Nanobody variants against a helix-turn-helix protein

The target is a helix-turn-helix protein from Lactobacillales, or possibly one domain of it.

Target sequence: MTENGGARIDKQAARDRATDKSSQILLKIRQSKNLSQAQLAEISGRKQSYISRVESKQQNISLSTLEEIVGSVGGTLHMSIDL

Starting nanobody, numbered sequentially along the chain: EVQLVESGGGLVQAGGSLRLFCAASGFTFSNYDMAWLRQAPGKRREWVADILDDHLSIYADSVKDRFTISRDNAKNTVSLQMNSLKPEDTAIYFCARWEIAKSSSGDPVAGGYTYWGQGTQVTVSS

Folding the sequences together gives this model.
Amino acid sequence: MTENGGARIDKQAARDRATDKSSQILLKIRQSKNLSQAQLAEISGRKQSYISRVESKQQNISLSTLEEIVGSVGGTLHMSIDL
Amino acid sequence: EVQLVESGGGLVQAGGSLRLFCAASGFTFSNYDMAWLRQAPGKRREWVADILDDHLSIYADSVKDRFTISRDNAKNTVSLQMNSLKPEDTAIYFCARWEIAKSSSGDPVAGGYTYWGQGTQVTVSS
């Protein structure tokens, strides 16, 4: 396994994991608050089509946008790292 | 068969701490996000915290900074450390597995928290 090949594979896997997690986070907050995509879009100040694309893993979302959406419905995102 | 068994509940004074545990069996634990929900008498079950992996979790604002969710994939357990407990934290606490379902068109949609245990009672006296 080469470091460069492994790095490219790791980057793609990391992007896929991030997209999967973002989708799951939006689905969880909608379920937890009993909201439709349209309702979450309205509360968070986003277009419904954006919410739909993030949930269907067709759109990346920045951490700042994700935190804004989660916060708009009374949630707090927590992340940590090991060094 | 999916089984979730909660433990660690009890009676504690306000300001105190408790640690809840959830033992999971009957599924590949590391493949699923896990959560804690709670239900106070006469109220609807409410979401408390969710853990997607060891480094990513989401908390209800009412418990952030006081509660910490964690998981141990080697032991198939989820934990909830509860500090600075308040009387309003009094509830039956449930460990739950997050489900993904598919719509009639095959698109993934939220399936909800469809598997949970019998719960563990937490009572916080003033």
């Amino acid at each position: 396994m080469t470091e460069n090949g492994g790095a490219r594979i790791d980057k793609q896997a990391a992007r896929d994991r991030a997209t999967d997690k973002s989708s799951q986070i939006l689905l969880k907050i909608r379920q937890s608050k009993n909201l439709s995509q349209a309702q979450l879009a309205e509360i968070s100040g986003r277009k419904q089509s954006y919410i739909s694309r993030v949930e269907s893993k067709q759109q990346n979302i920045s951490l700042s946008t994700l935190e804004e959406i989660v916060g708009s419905v009374g949630g707090t995102l927590h992340m940590s790292i090991d060094l | 068969e999916v089984q979730l068994v909660e433990s660690g509940g009890g009676l504690v004074q306000a300001g105190g701490s408790l640690r809840l545990f959830c033992a999971a069996s009957g599924f590949t634990f590391s493949n699923y996000d896990m959560a804690w929900l709670r239900q106070a008498p006469g109220k609807r079950r409410e979401w408390v915290a969710d853990i997607l992996d060891d480094h990513l979790s989401i908390y209800a604002d009412s418990v952030k900074d006081r509660f910490t969710i964690s998981r141990d994939n080697a032991k198939n357990t989820v934990s909830l450390q509860m500090n600075s407990l308040k009387p309003e934290d009094t509830a039956i606490y449930f460990c739950a597995r997050w489900e993904i379902a598919k719509s009639s068109s095959g698109d993934p949609v939220a399936g909800g928290y469809t598997y949970w245990g019998q719960g563990t009672q937490v009572t916080v006296s003033s």

All the structures and outcomes described here come from computational predictions of the interface, and none has been measured.

Q: In round 1, what does W98L do in the binder's CDR3 loop?

A: The modelled interaction gets much weaker. In the starting design, W98 lies against target residues L27, K28 and Q31 and forms a hydrogen bond with the target's Q24. The leucine variant cannot be placed reliably on the target. Leucine is hydrophobic too, but it lacks tryptophan's broad ring and its side-chain hydrogen-bond donor, so it probably covers this helix poorly. The starting sequence remains the working design.

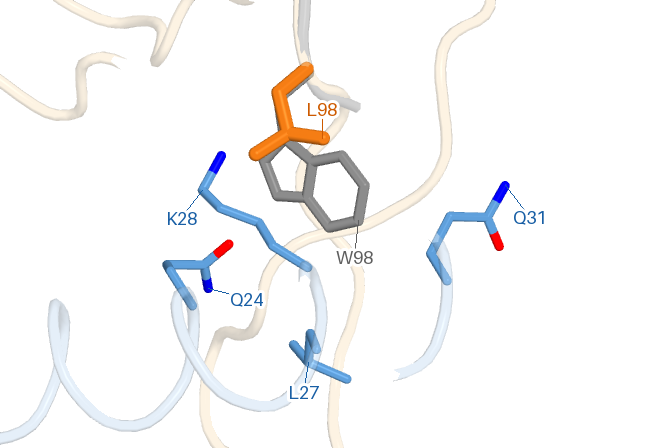
W98L is overlaid on the earlier pose, with the old side chain in gray, the new one in orange and target residues Q24, L27, K28 and Q31 in blue. Only one of the repeated predictions is pictured each time, with dashes for its possible hydrogen bonds; only those that persist from model to model count as bonds in the text.

Q: How does H55V, in CDR2, fare in round 2?

A: It gives a far poorer predicted binder, and H55 stays. The histidine pairs its backbone with that of target S80, rests along the target loop from S80 to D82, and hydrogen bonds to D82. With valine, no dependable arrangement emerges. Valine could in principle keep the backbone bond, but its short, nonpolar side chain seems ill suited to this largely polar stretch.

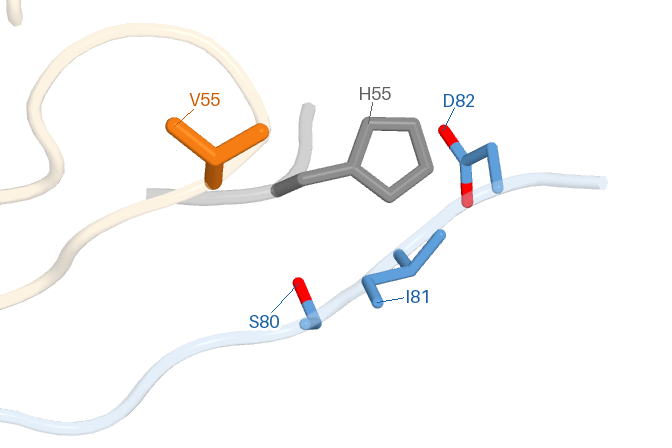
H55V is shown beside target residues S80, I81 and D82.

Q: Round 3 makes the CDR2 mutation D53Y. What follows?

A: Predicted binding weakens sharply, so the mutation is dropped. Binder D53 forms a salt bridge with target K21, whereas the variant's position on the target is uncertain. Tyrosine removes the negative charge that complements the lysine and adds a bulky ring, and either change could be responsible.

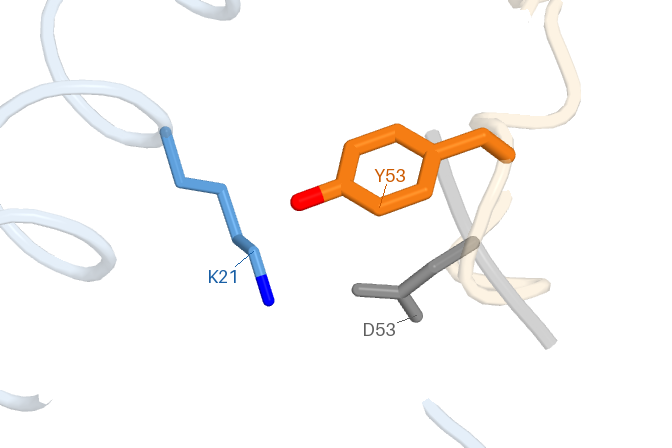
D53Y appears with target residue K21.

Q: What happens in round 4, when L56I swaps a CDR2 leucine for its isomer?

A: The modelled interaction gets weaker, and leucine is retained. Binder L56 nestles against target K21, L77 and M79, where a helix meets a strand. The isoleucine variant yields no trustworthy contacts to compare. Since the two side chains match in size and are both hydrophobic, shape is the likely issue: isoleucine branches right next to the backbone, and leucine one carbon farther out.

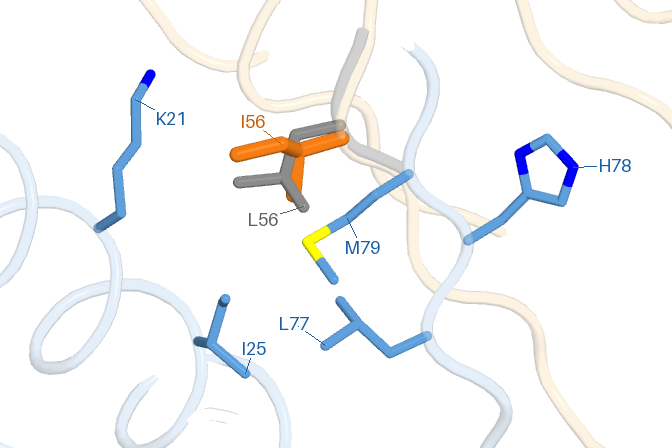
L56I is shown among target residues K21, I25, L77, H78 and M79.

Q: What comes of combining L56V and I58M, both in CDR2, in round 5?

A: This is a much poorer predicted binder, and neither mutation is kept. In the working design, L56 meets target K21, L77 and M79, while I58 touches target I25. The variant has no well-defined placement. Valine shortens the reach of position 56, and methionine puts a longer, more flexible chain at 58. Both could loosen the hydrophobic packing, but their effects cannot be separated.

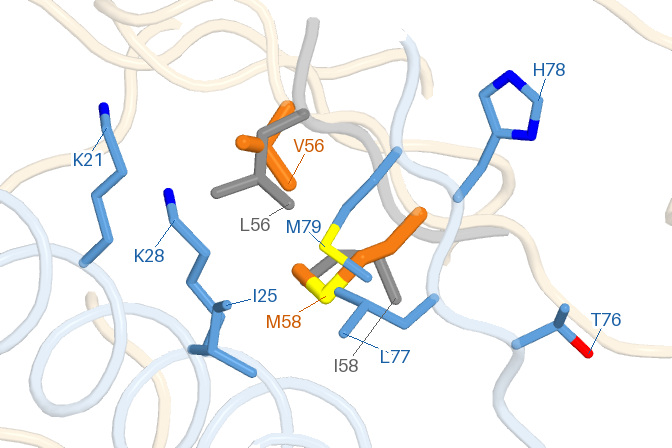
L56V and I58M are superimposed on the earlier pose, near target residues including K21, I25, L77 and M79.

Q: Round 6 pairs L56D in CDR2 with V109Y in CDR3. How does that compare?

A: The modelled interaction becomes far weaker, leaving the working design unchanged. Before the mutations, L56 sits against target K21, L77 and M79, and V109 only grazes target L27. Afterward, the complex is too uncertain to read. A charged aspartate is plausibly costly beside the target's L77 and M79, even with a lysine nearby, though the larger ring at binder position 109 may also contribute.

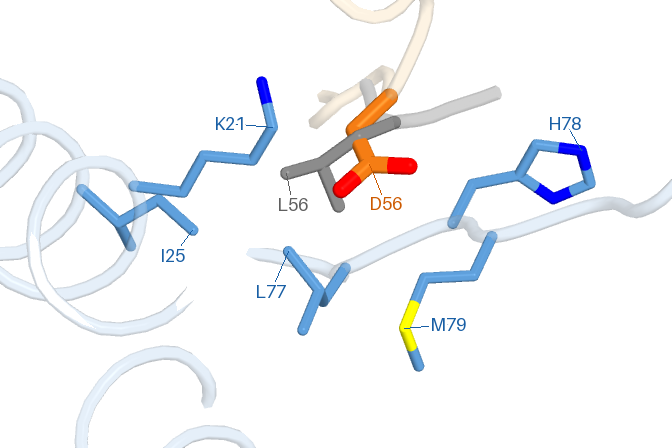
L56D is laid over the earlier pose, with target residues K21, I25, L77, H78 and M79.

Q: And L56S on its own, in round 7?

A: Predicted binding falls steeply, and L56 stays. The serine variant finds no convincing fit, and its small polar side chain would be unlikely to replace leucine's contacts with target K21, L77 and M79. Taken together, the variants at binder position 56 suggest that both hydrophobic bulk and leucine's particular shape matter.

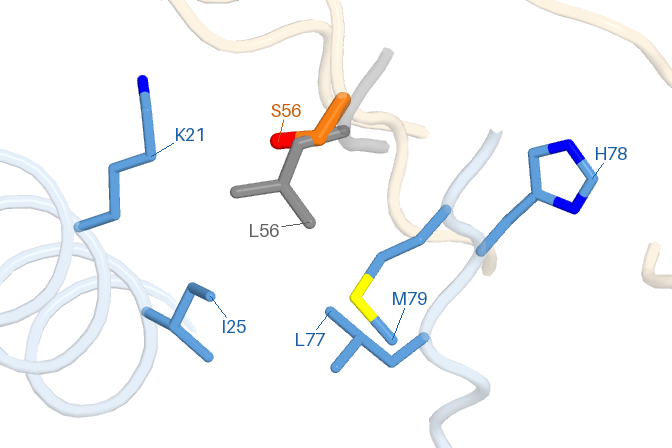
L56S is mapped onto the earlier pose beside target residues K21, I25, L77, H78 and M79.

Q: What is the effect of Y59M, in CDR2, in round 8?

A: The modelled interaction gets stronger, and this variant becomes the working design. Like the tyrosine, M59 makes a backbone-to-backbone hydrogen bond with target T76 and leans on target H78. Elsewhere, binder P108 gains contact with the target's S56. A flexible methionine may settle more comfortably against the strand, but the unchanged local contacts do not explain the gain.

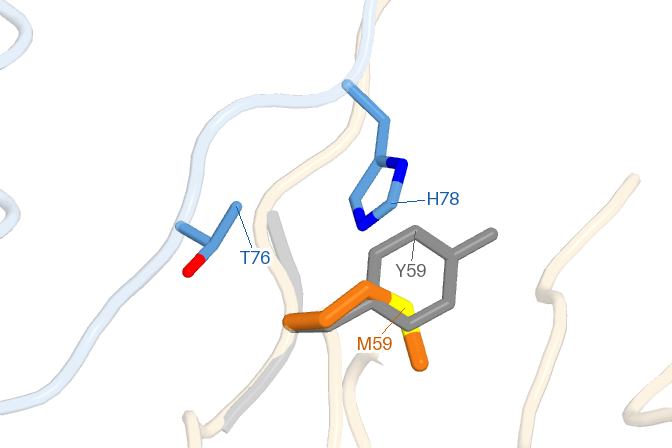
Y59M is shown next to target residues T76 and H78.

Q: Round 9 brings in D50Y in CDR2 and G112T in CDR3. What is the result?

A: The variant is a far better predicted binder, and both mutations join M59 in the working design. Binder D50 touches target K28 and forms a salt bridge with it. Y50 gives up that charge pairing, but still lies against the lysine and hydrogen bonds to its backbone. T112, like the glycine it replaces, only brushes target Q31.

Other contacts adjust too. Binder I100 and V109 now pack against target L27, and V109 gains a backbone hydrogen bond with target R30. Meanwhile, binder L52 loses target K21 and I25, and binder H55 loses target I81. Because binder D33 already pairs with the charge of K28, a ring may be more useful at position 50 than another carboxylate. Still, this round cannot assign the gain to either mutation alone.

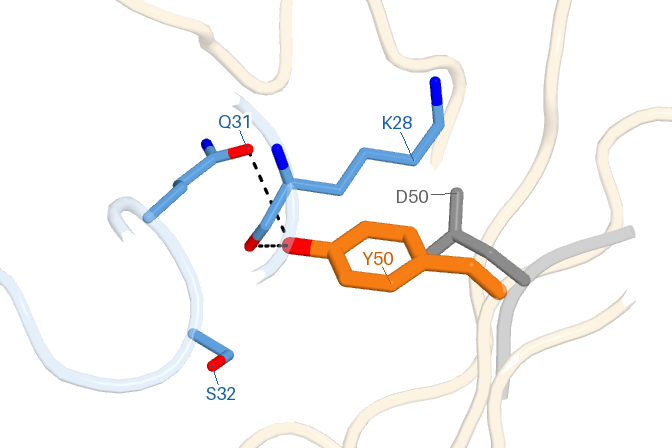
D50Y appears with target residues K28, Q31 and S32.

Q: Where does I58S, in CDR2, leave the design in round 10?

A: It leaves the modelled interaction much weaker, so I58 is kept. In the working design, this isoleucine rests on target I25, K28 and I29, a largely hydrophobic patch of helix. The serine variant cannot be positioned with confidence. Serine is probably too small and too polar to cover that surface.

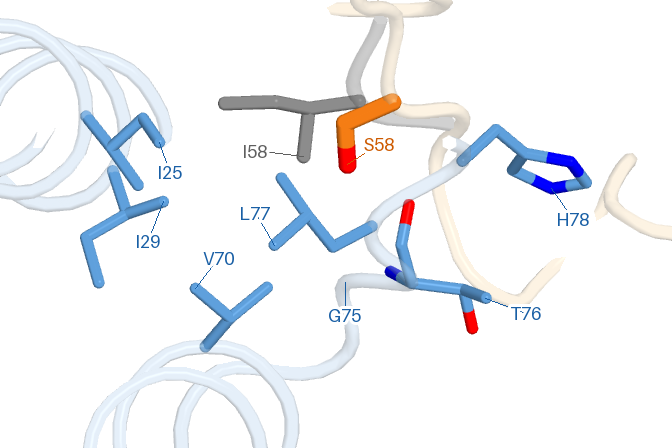
I58S is overlaid on the earlier pose, among target residues including I25, I29, V70 and L77.

Q: What do Y50W and T112L do together in round 11?

A: They make a far poorer predicted binder and are set aside. W50 contacts target I29 and S32, in place of the tyrosine's packing and hydrogen bond at target K28. L112 presses on target Q31 and S32, where threonine hardly reaches Q31.

The whole binder also shifts. Its W47 moves from target S32 to G75, and its I58 picks up target V70 and L77, while its L52 and M59 lose target K28 and H78, respectively. The larger side chains may push the nanobody out of a more favorable seat, although the share of each is unknown.

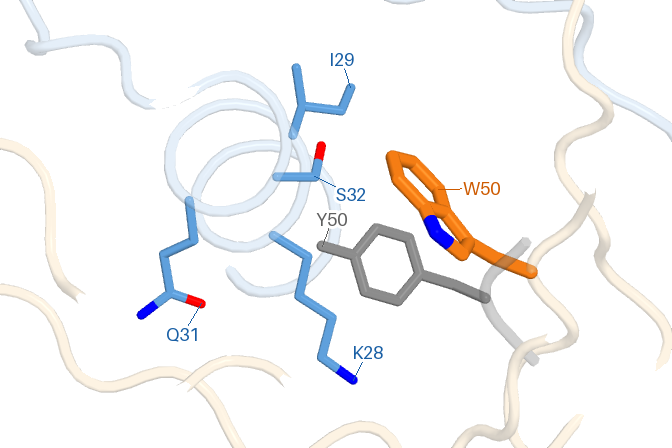
Y50W is shown with target residues K28, I29, Q31 and S32.

Q: Round 12 places D33P in CDR1. How does the design respond?

A: Predicted binding gets much weaker, and D33 remains. The aspartate lies against target K28 and forms a salt bridge with it, whereas proline merely skims target Q24. Binder Y50 also loses its hydrogen bond to the K28 backbone, binder L52 trades K28 for target K21 and Q24, and binder V109 leaves target L27. A new contact between binder L56 and target I25 does not make up for this. The charge pair seems to organize the contacts around the lysine, though proline may also distort the loop.

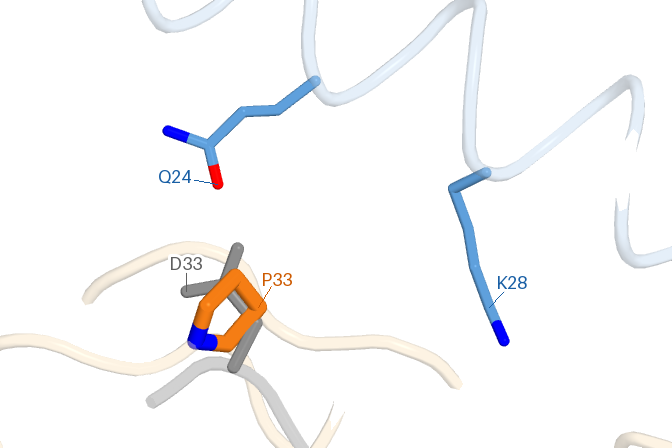
D33P appears beside target residues Q24 and K28.

Q: What about D107P, in CDR3, in round 13?

A: The result is a much poorer predicted binder, which is not carried forward. In the working design, D107 forms a salt bridge with target R30, touches target S36 and Q37, and hydrogen bonds to the Q37 backbone. Proline instead lies against target N34, L35 and S36, with no charge to offer.

Contacts change along the loop as well. Binder S103 gains a hydrogen bond to target E55, and binder S104 gains backbone hydrogen bonds with target R30 and Q37. However, binder I100 and V109 come off target L27, and V109 loses its bond to R30. Aspartate probably helps hold CDR3 in a more productive arrangement.

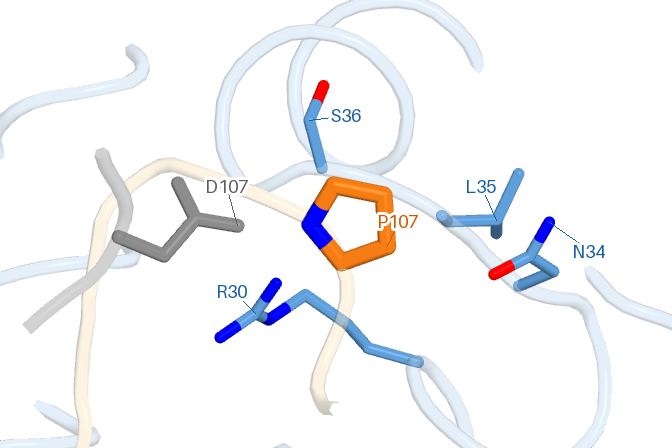
D107P is shown with the old binder laid onto the new pose, near target residues R30, N34, L35 and S36.

Q: Round 14 restores the starting residue at position 59 with M59Y. What changes?

A: The modelled interaction gets weaker, so methionine stays. Both residues make the backbone hydrogen bond with target T76 and contact target H78, so the contacts again offer no explanation. The outcome agrees with round 8 and shows that the predicted preference for methionine holds with Y50 and T112 present.

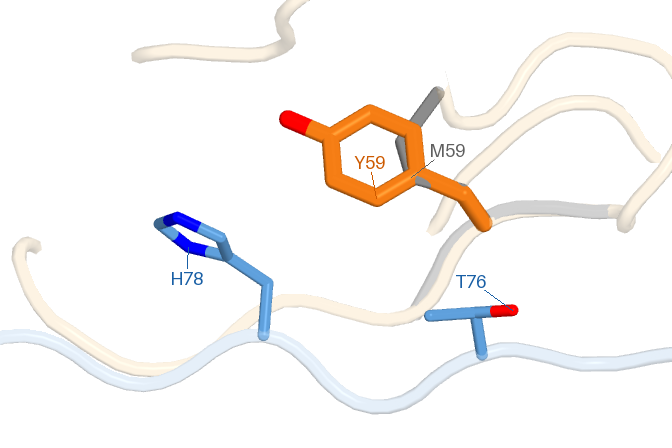
M59Y is shown beside target residues T76 and H78.

Q: How does M59Y fare alongside D107Y in round 15?

A: The pair weakens predicted binding greatly, and neither mutation is adopted. Y59 keeps the contacts with target T76 and H78. Y107 rests on the target's S56, abandoning the aspartate's interactions with target R30, S36 and Q37. Binder V109 also loses target L27, while binder L56 gains target I25. Since M59Y alone costs less, the extra loss points to D107Y, plausibly through the missing salt bridge and hydrogen bond.

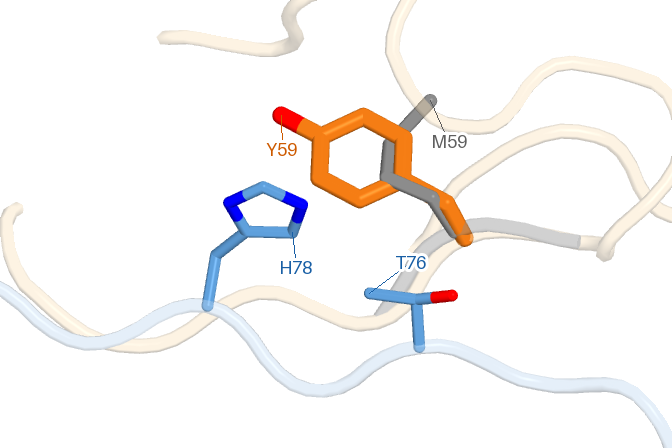
The M59Y mutation of this pair appears with target residues T76 and H78.

Q: In round 16, what do Y50D and D107N produce?

A: They produce a poorer predicted binder, and the working design stands. D50 recovers its salt bridge with target K28 but lacks the tyrosine's bond to that residue's backbone. The uncharged N107 leaves target R30, S36 and Q37 and only grazes the target's S56 and Q58. Binder I100 and V109 lose target L27, while binder L52 and W98 gain packing against target I25 and Q31, respectively. The result fits a role for negative charge at position 107, but neither mutation is tested alone.

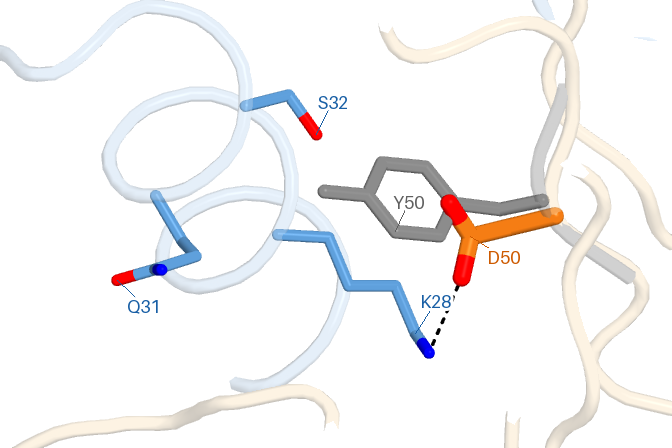
Y50D is shown near target residues K28, Q31 and S32.

Q: Which design comes out best overall?

A: It is the one from round 9, carrying D50Y, Y59M and G112T. It is a far better predicted binder than the start, and its interface is modelled with moderate confidence.

Final sequence: EVQLVESGGGLVQAGGSLRLFCAASGFTFSNYDMAWLRQAPGKRREWVAYILDDHLSIMADSVKDRFTISRDNAKNTVSLQMNSLKPEDTAIYFCARWEIAKSSSGDPVAGTYTYWGQGTQVTVSS

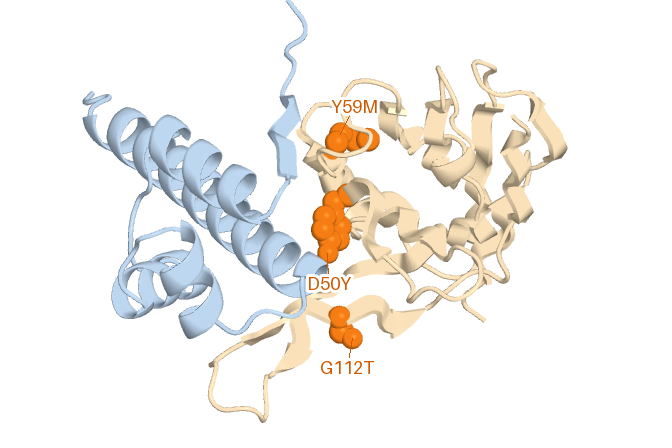
The whole final complex has the target in pale blue and the binder in pale orange, with the side chains that differ from the start as orange spheres.

Q: What does this target want from a binder?

A: The predictions favor a CDR2 that runs along the target's strand and adjoining loops, with binder H55, S57, M59 and the neighboring framework residue D61 pairing backbones with target S80, H78, T76 and G74. Along this stretch they prefer histidine to valine at 55 and methionine to tyrosine at 59. They also favor leucine at 56, against target K21, L77 and M79, and isoleucine at 58, against target I25 and I29.

On the target's helical surface, the predictions favor aspartates at binder positions 33, 53 and 107, facing target K28, K21 and R30, and a broad tryptophan ring at 98 over target L27 and K28. Tyrosine at 50 and threonine at 112 are supported as a pair. The changes to avoid are removing those negative charges, shrinking the ring at 98, putting small polar residues at 56 or 58, branching next to the backbone at 56, and enlarging 50 and 112 together beyond tyrosine and threonine.